# Designing a nanobody against a DUF2007 protein

The target is a DUF2007 domain-containing protein from Hirschia baltica.

Target sequence: MIEILRTNDPVKLSYAMTLLTEAGCDPFQADQFTSSIEGSIGAIPRRILVPDDRVDAARLALKVLEENE

Starting nanobody, numbered sequentially along its chain: EVQLVESGGGLVQAGGSLRLFCAASGFTSDASLEAWLRQAPGKRREWVALILRSGRIAYADSVKDRFTISRDNAKNTVSLQMNSLKPEDTAIYFCARLDRDMPILWGQGTQVTVSS

Predicted structure:
């Protein structure tokens, strides 16, 4: 599994998951869990991973996301 | 055997138009993603335009408003209409197709040359 996107924007994350699924890239959303005794979890970016053989396809699909930036 | 075949390339003067076609054979399902990329001499291959199964479309900034990607599912073809061509558009143009659970398939390329 290879990381292809890291963001703390939940709208961008959700949209990226949709695009990658539509393109058949089998995306996986990974959360890096840390202890949050003091409530700083919200600053940790979320990651999307894809299988190694889907990386090129995933990068192409994510060009749609760049159009919205 | 699955194949992508590009056509429509050639020599055109700056400001002119050209339409590329990519015909797919041997596929039995809709593509998840279809794209056009190009490679100029001495440069890395760069993406130009793409279309997803849903009909979502994106263009590289350098071709936006000049190029239009279209898909004809009945003929199993994708086309790229190129208008207002510039010498910097000179490259070998490749189509690419992604089906679910398959490696990306590339065509052989078609030469586009834009002269002043």
């Amino acid at each position: 599994m290879i990381e292809i996107l890291r963001t703390n924007d939940p709208v961008k994350l959700s949209y990226a998951m949709t695009l990658l699924t539509e393109a058949g890239c089998d995306p996986f959303q990974a959360d890096q869990f840390t202890s949050s005794i003091e409530g700083s979890i919200g600053a940790i970016p979320r990651r999307i991973l894809v299988p190694d053989d889907r990386v090129d396809a995933a990068r192409l699909a994510l060009k749609v996301l760049e159009e919205n930036e | 055997e699955v194949q992508l075949v590009e056509s429509g390339g050639g020599l055109v003067q700056a400001g002119g138009s050209l339409r590329l076609f990519c015909a797919a054979s041997g596929f039995t399902s809709d593509a998840s993603l279809e794209a056009w990329l190009r490679q100029a001499p001495g440069k890395r291959r760069e993406w130009v335009a793409l279309i997803l199964r849903s009909g979502r479309i994106a263009y590289a900034d350098s071709v936006k408003d000049r190029f239009t990607i279209s898909r004809d599912n009945a003929k199993n073809t994708v086309s790229l209409q190129m208008n207002s061509l510039k010498p910097e558009d000179t490259a070998i143009y490749f189509c690419a197709r992604l089906d679910r659970d398959m490696p990306i398939l590339w065509g052989q390329g078609t030469q586009v040359t834009v002269s002043s």

All structures and binding outcomes here are computed, and none has been tested by experiment.

Trial 1. Arg100Gln removes a positive charge from CDR3, the binder's third variable loop. The starting design has no reliably modeled position on the target, so what Arg100 touches is unknown. The variant's predicted interaction keeps about the strength of the starting design's. Its placement is just as uncertain, and the starting design remains the current lead.

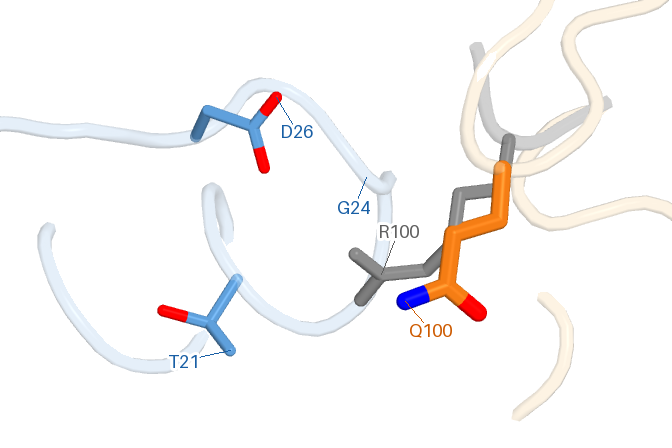
Arg100Gln in the binder, with the old side chain in gray, the new one in orange, and target residues Thr21, Gly24 and Asp26 in blue. These views use one predicted model apiece and draw its polar contacts as dashes; only those that persist from model to model count as bonds in the text.

Trial 2. Met102Leu trades a flexible CDR3 side chain, whose contacts are also unknown, for a branched hydrophobic one. On the prediction, I'd call it neutral for binding the target. The backbone of Leu102 forms a hydrogen bond to target Arg54, but that brings no clear advantage, and the mutation is left behind.

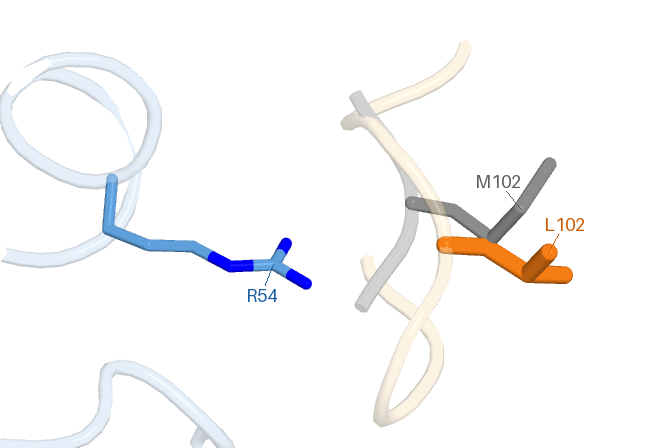
The binder's Met102Leu mutation beside target Arg54.

Trial 3. Asp99Asn neutralizes a CDR3 acid with no established target partner, while preserving its shape. The change does not appreciably alter the binder's predicted affinity. The model still cannot settle where the nanobody sits, so there are no contacts to interpret. Asp99 stays.

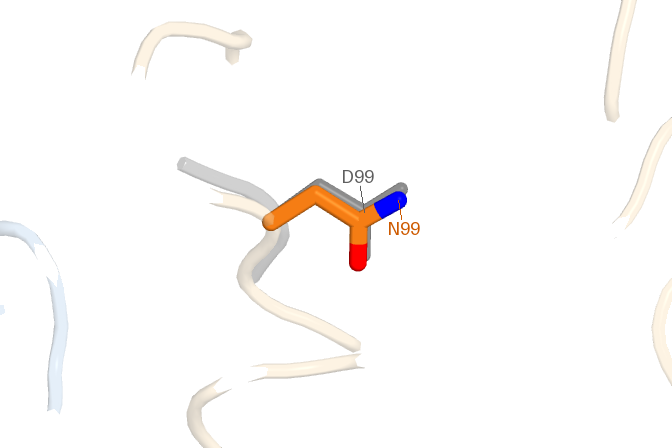
The binder's Asp99Asn mutation, with no target residue near enough to draw.

Trial 4. Arg100Asn puts a short, neutral amide in place of the CDR3 arginine, whose partners remain unresolved. It appears inconsequential for predicted binding. As with glutamine, no dependable arrangement emerges, which suggests that removing this charge is not enough to seat the binder.

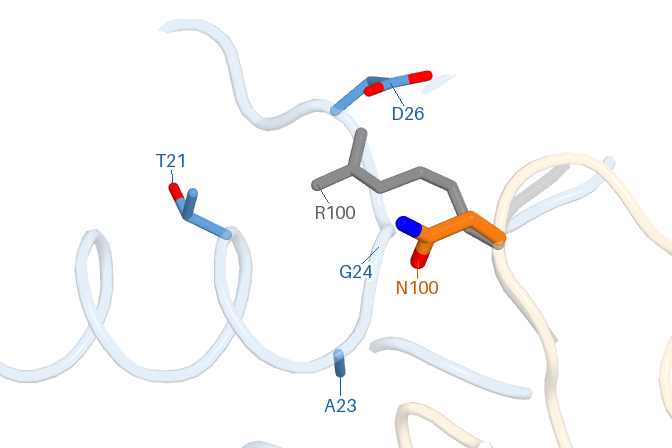
The binder's Arg100Asn mutation with target Thr21, Ala23, Gly24 and Asp26.

Trial 5. Arg100Pro replaces the same arginine with a ring that restricts the backbone. The modeled interaction is about as strong as the current lead's. Docking remains uncertain, so stiffening the loop here seems no more useful than neutralizing it, and Arg100 is retained.

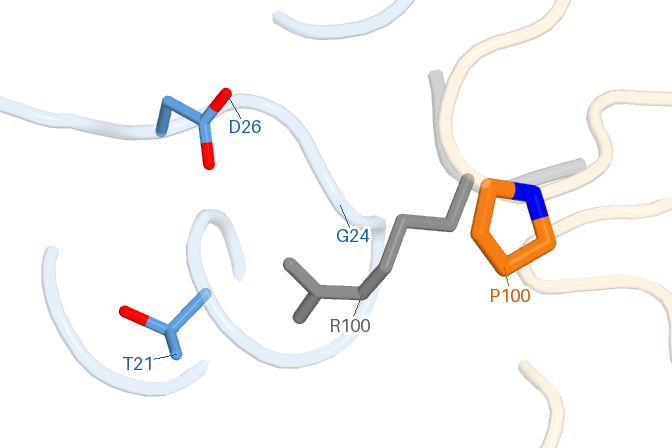
The binder's Arg100Pro mutation with target Thr21, Gly24 and Asp26.

Trial 6. Leu98Ala cuts a CDR3 side chain with undetermined contacts down to a methyl group. I'd call this a predicted winner for binding the target. The nanobody now takes a defined position, with Ala98 just grazing Ala57 on a target helix. So light a contact is unlikely to explain the gain; more plausibly, leucine's bulk hinders the approach or favors a different loop shape. This variant becomes the current lead.

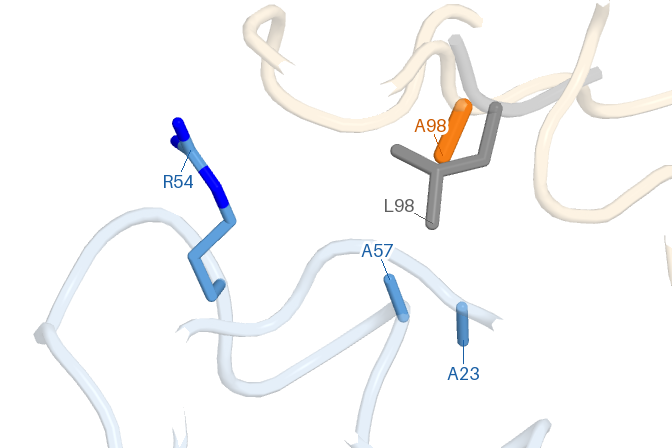
The binder's Leu98Ala mutation with target Ala23, Arg54 and Ala57.

Trial 7. Asp101Gly removes a CDR3 side chain from a residue that only brushes target Arg54. The change increases the binder's predicted affinity and is carried forward. The backbone of Gly101 hydrogen bonds to target Arg54 and to the backbone of target Gly24. Binder Arg100 also settles against Gly24, while binder Ser32 loses its hydrogen bond to the backbone of target Ala23. Glycine's small size and flexibility probably let CDR3 lie closer to the target's loops.

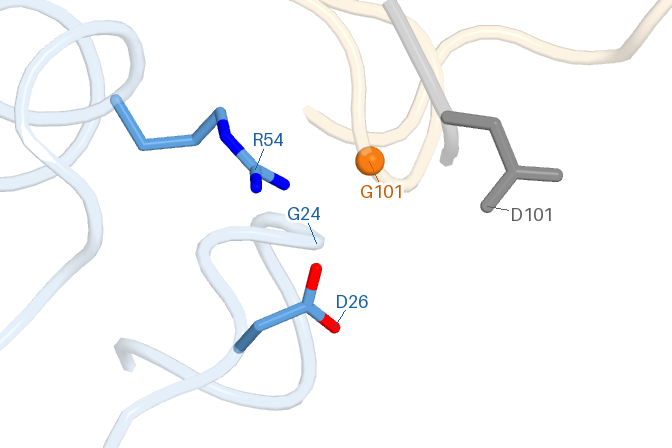
The binder's Asp101Gly mutation with target Gly24, Asp26 and Arg54.

Trial 8. Arg56Tyr in CDR2 comes together with Ala98Gly in CDR3. On the target, Arg56 makes a salt bridge with Glu22, hydrogen bonds to Tyr15 and rests against Leu19 and Val64, while Ala98 grazes Ala57. The variant's predicted interaction loses a great deal of strength against the current lead, and neither mutation is kept. The binder no longer has a trustworthy placement. A rigid aromatic ring may fit poorly, or glycine may loosen CDR3 too much, but their effects cannot be separated.

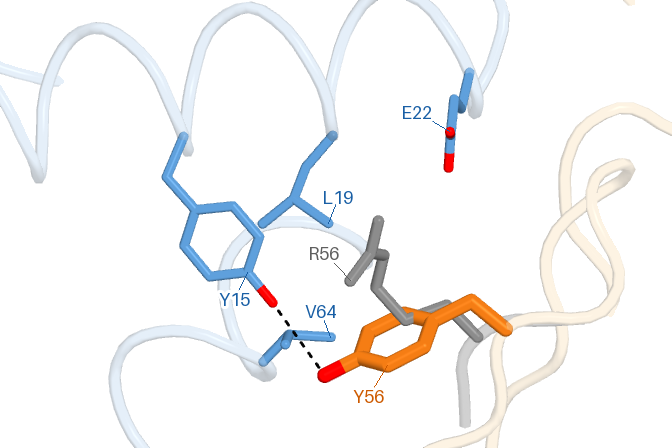
The binder's Arg56Tyr mutation with target Tyr15, Leu19, Glu22 and Val64.

Trial 9. Arg56Thr shortens the CDR2 residue that reaches target Tyr15, Leu19, Glu22 and Val64. I'd call it neutral for predicted binding, and the current lead stands. Thr56 keeps only the contact with Val64, and binder Leu50 loses its packing against target Leu60 and Lys63. Arginine's salt bridge and hydrogen bond thus seem dispensable, perhaps because water competes well for these polar groups. Their loss alone is unlikely to explain trial 8.

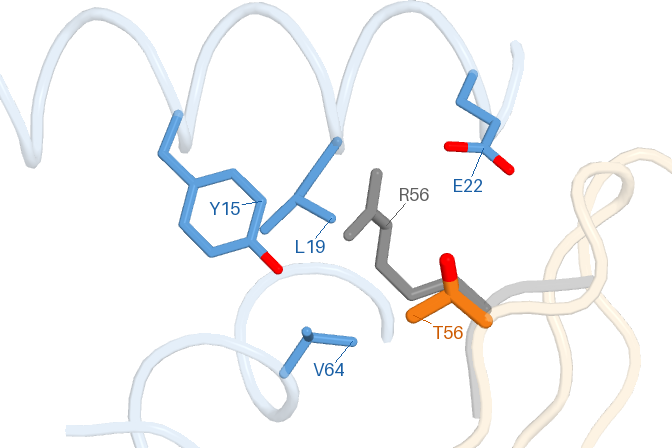
The binder's Arg56Thr mutation with target Tyr15, Leu19, Glu22 and Val64.

Trial 10. Arg53Gln neutralizes a CDR2 residue in marginal contact with target Glu22. The change leaves the binder's computed affinity about where it is and is not adopted. Gln53 has no consistent target contact, and binder Arg56 slips off target Leu19. Despite their opposite charges, Arg53 and Glu22 apparently contribute little as a pair.

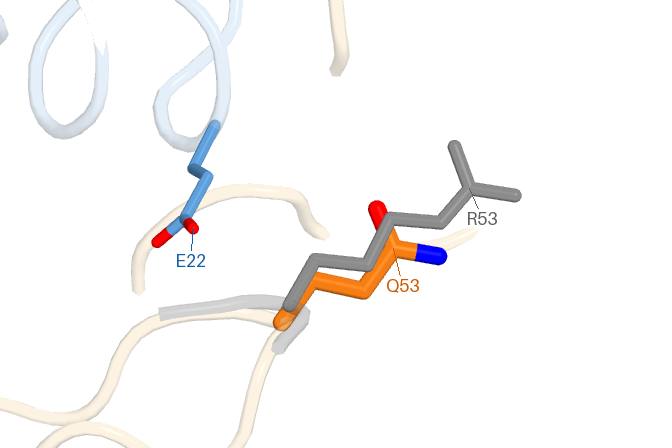
The binder's Arg53Gln mutation with target Glu22.

Trial 11. Ser54Arg puts a long, positive side chain where a CDR2 serine hydrogen bonds to target Glu22. It appears inconsequential for binding in the model. The new arginine lies against Glu22 without forming a salt bridge, and the hydrogen bond is gone. One modest interaction seems to substitute for another, and serine stays.

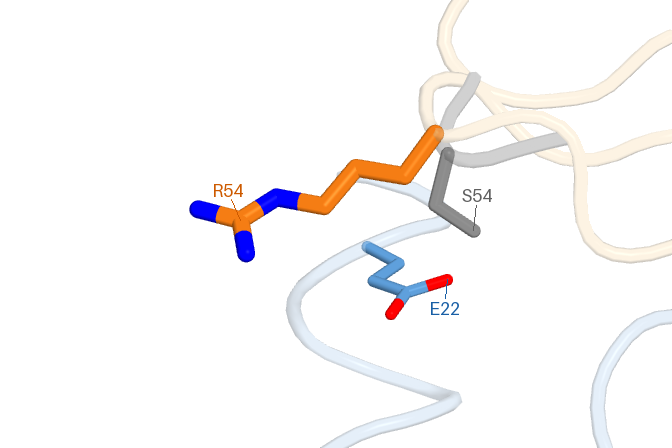
The binder's Ser54Arg mutation with target Glu22.

Trial 12. Tyr59His places a smaller ring at a CDR2 position whose backbone hydrogen bonds to target Glu67. The predicted interaction roughly matches the current lead's strength, so tyrosine is retained. His59 only skims Glu67, and binder Lys64 loses its salt bridge to that residue. Glu67 lies near the end of the target chain, where mobility may make such bonds worth little.

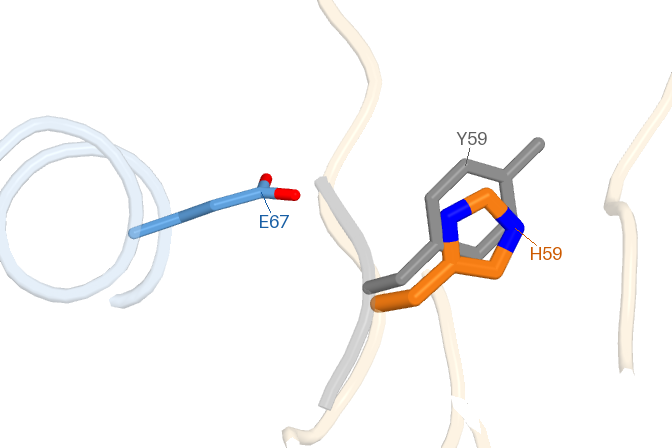
The binder's Tyr59His mutation with target Glu67.

Trial 13. Tyr59Phe removes just the hydroxyl from the same tyrosine next to target Glu67. Going by the model, I'd call it neutral for binding. The hydrogen bond to Glu67 survives, as makes sense for one made by the backbone. The hydroxyl seems unimportant, and the current lead is unchanged.

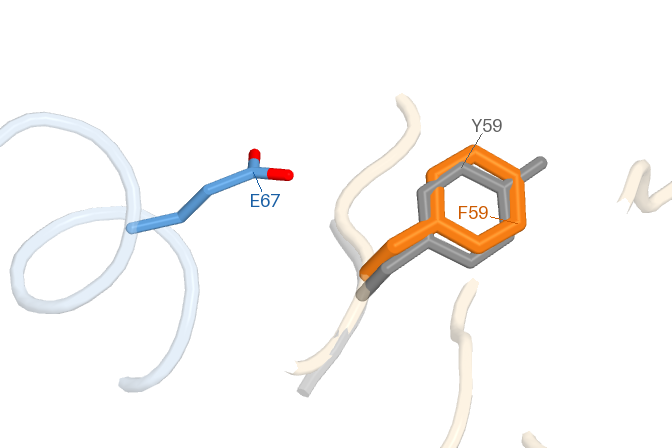
The binder's Tyr59Phe mutation with target Glu67.

Trial 14. Ser32Leu in CDR1 is paired with Leu52Phe in CDR2. Ser32 rests against target Ala23, while Leu52 makes only glancing contact with target Leu19, Glu22, Ala23 and Ala61. The pair appears beneficial to predicted binding, and both join the current lead. Leu32 still meets Ala23, Phe52 packs against target Glu22, Ala61 and Val64, and binder Ala35 reaches target Leu60. Binder Leu50, Ala58 and Arg100 lose their packing with target Lys63, Glu67 and Gly24, respectively. The broader ring may fill the space between the target's helices better, though neither mutation can take the credit alone.

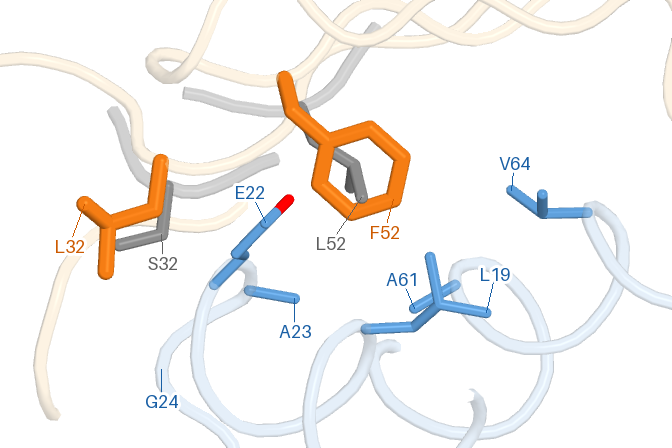
The binder's Leu52Phe and Ser32Leu mutations with target Leu19, Glu22, Ala23, Gly24, Ala61 and Val64.

Trial 15. Leu33Val shortens a CDR1 side chain that sits against target Ala23, Leu60 and Ala61. The change increases the binder's expected affinity and is kept. The nanobody shifts, with Val33 holding on to Leu60 and Ala61 while trading Ala23 for target Ala57. Binder Leu32 likewise moves from Ala23 to Ala57. In the binder's framework, Leu37 moves from target Leu60 to Lys63 and Glu46 meets target Asn68; in CDR2, Leu50 leaves Leu60. The compact valine probably lets the binder sit better along this helix, spreading the benefit beyond the mutated site.

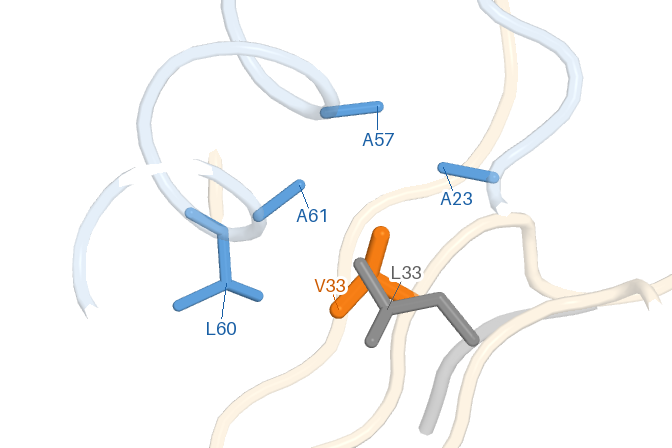
The binder's Leu33Val mutation with target Ala23, Ala57, Leu60 and Ala61.

Trial 16. Leu32Pro introduces proline into CDR1, where leucine leans on target Ala57. It appears severely detrimental to predicted binding and is discarded. Pro32 still contacts Ala57, but neighboring Val33 no longer does. That small change hardly explains so large a drop. Proline restricts the backbone and lacks an amide hydrogen, so it may distort the loop that positions Val33.

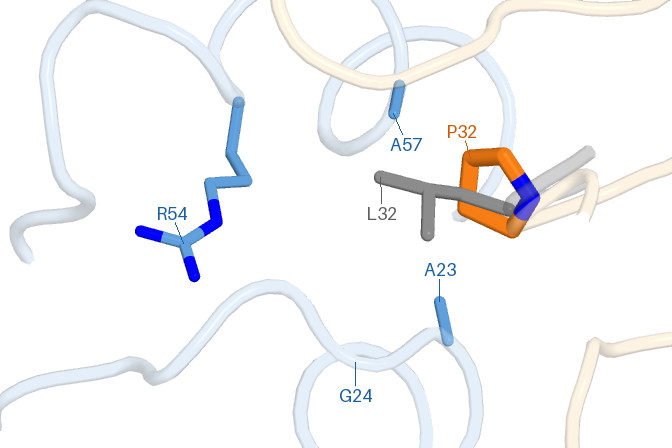
The binder's Leu32Pro mutation with target Ala23, Gly24, Arg54 and Ala57.

Trial 17. Arg56Leu puts a hydrophobic residue in place of the CDR2 arginine, which now lies along target Glu22 and forms a salt bridge with it. The variant's interaction is predicted to keep about the strength of the current lead, and arginine stays. Leu56 preserves the packing against Glu22, and binder Ala58 gains contact with target Val64. As with threonine, the charge seems optional.

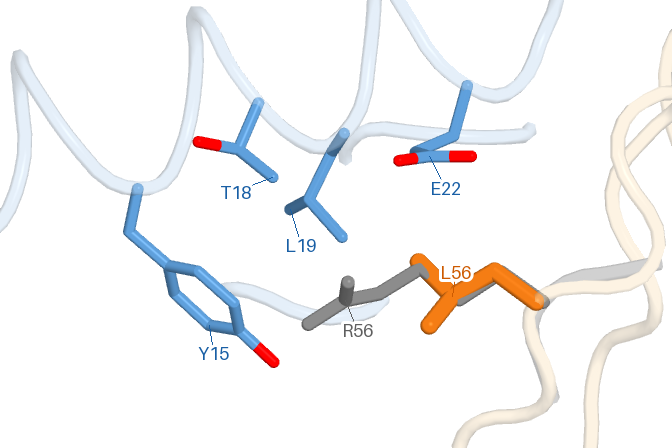
The binder's Arg56Leu mutation with target Tyr15, Thr18, Leu19 and Glu22.

The best design overall comes from trial 15 and carries Ser32Leu, Leu33Val, Leu52Phe, Leu98Ala and Asp101Gly. It is predicted to bind far better than the starting nanobody, through a confidently modeled interface.

Final sequence: EVQLVESGGGLVQAGGSLRLFCAASGFTSDALVEAWLRQAPGKRREWVALIFRSGRIAYADSVKDRFTISRDNAKNTVSLQMNSLKPEDTAIYFCARADRGMPILWGQGTQVTVSS

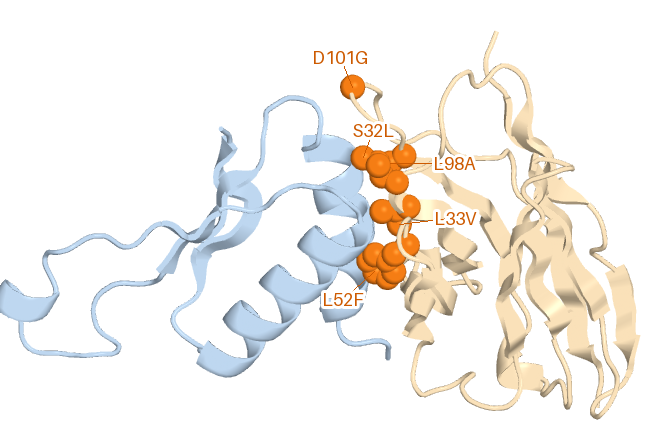
The final complex, with the target in pale blue, the binder in pale orange, and side chains that differ from the start as orange spheres.

The predictions favor a close hydrophobic fit to the target helix bearing Ala57, Leu60, Ala61 and Val64. The binder covers it with Leu32, Val33 and Ala35 from CDR1, Leu50 from CDR2, and Ala96, Ala98 and Ile104 from CDR3. Compact side chains suit this surface: valine at 33 and alanine at 98 each do better than leucine. Binder Phe52 spans from target Ala61 to Leu19, Glu22 and Ala23 on the neighboring helix, although its benefit is seen only together with Leu32.

Around that core, the models favor hydrogen bonds involving the backbone. Glycine suits binder position 101, where it ends up bonded to the backbone of target Asp53, and binder Ser54 bonds to both the backbone and side chain of target Glu22. The framework contributes too, though no trial mutates it: Trp47 hydrogen bonds with target Lys63, Glu66 and Asn68, Leu37 and Trp106 rest against Lys63, and Arg44 forms a salt bridge with target Glu69.

Changing the charge at binder position 53, 54 or 56, or the ring at 59, makes little predicted difference in the single mutations tried. The things to avoid are proline at 32 and the combination of tyrosine at 56 with glycine at 98. On this target, the predictions reward side chains sized to fit the helices more than they reward pairing charges.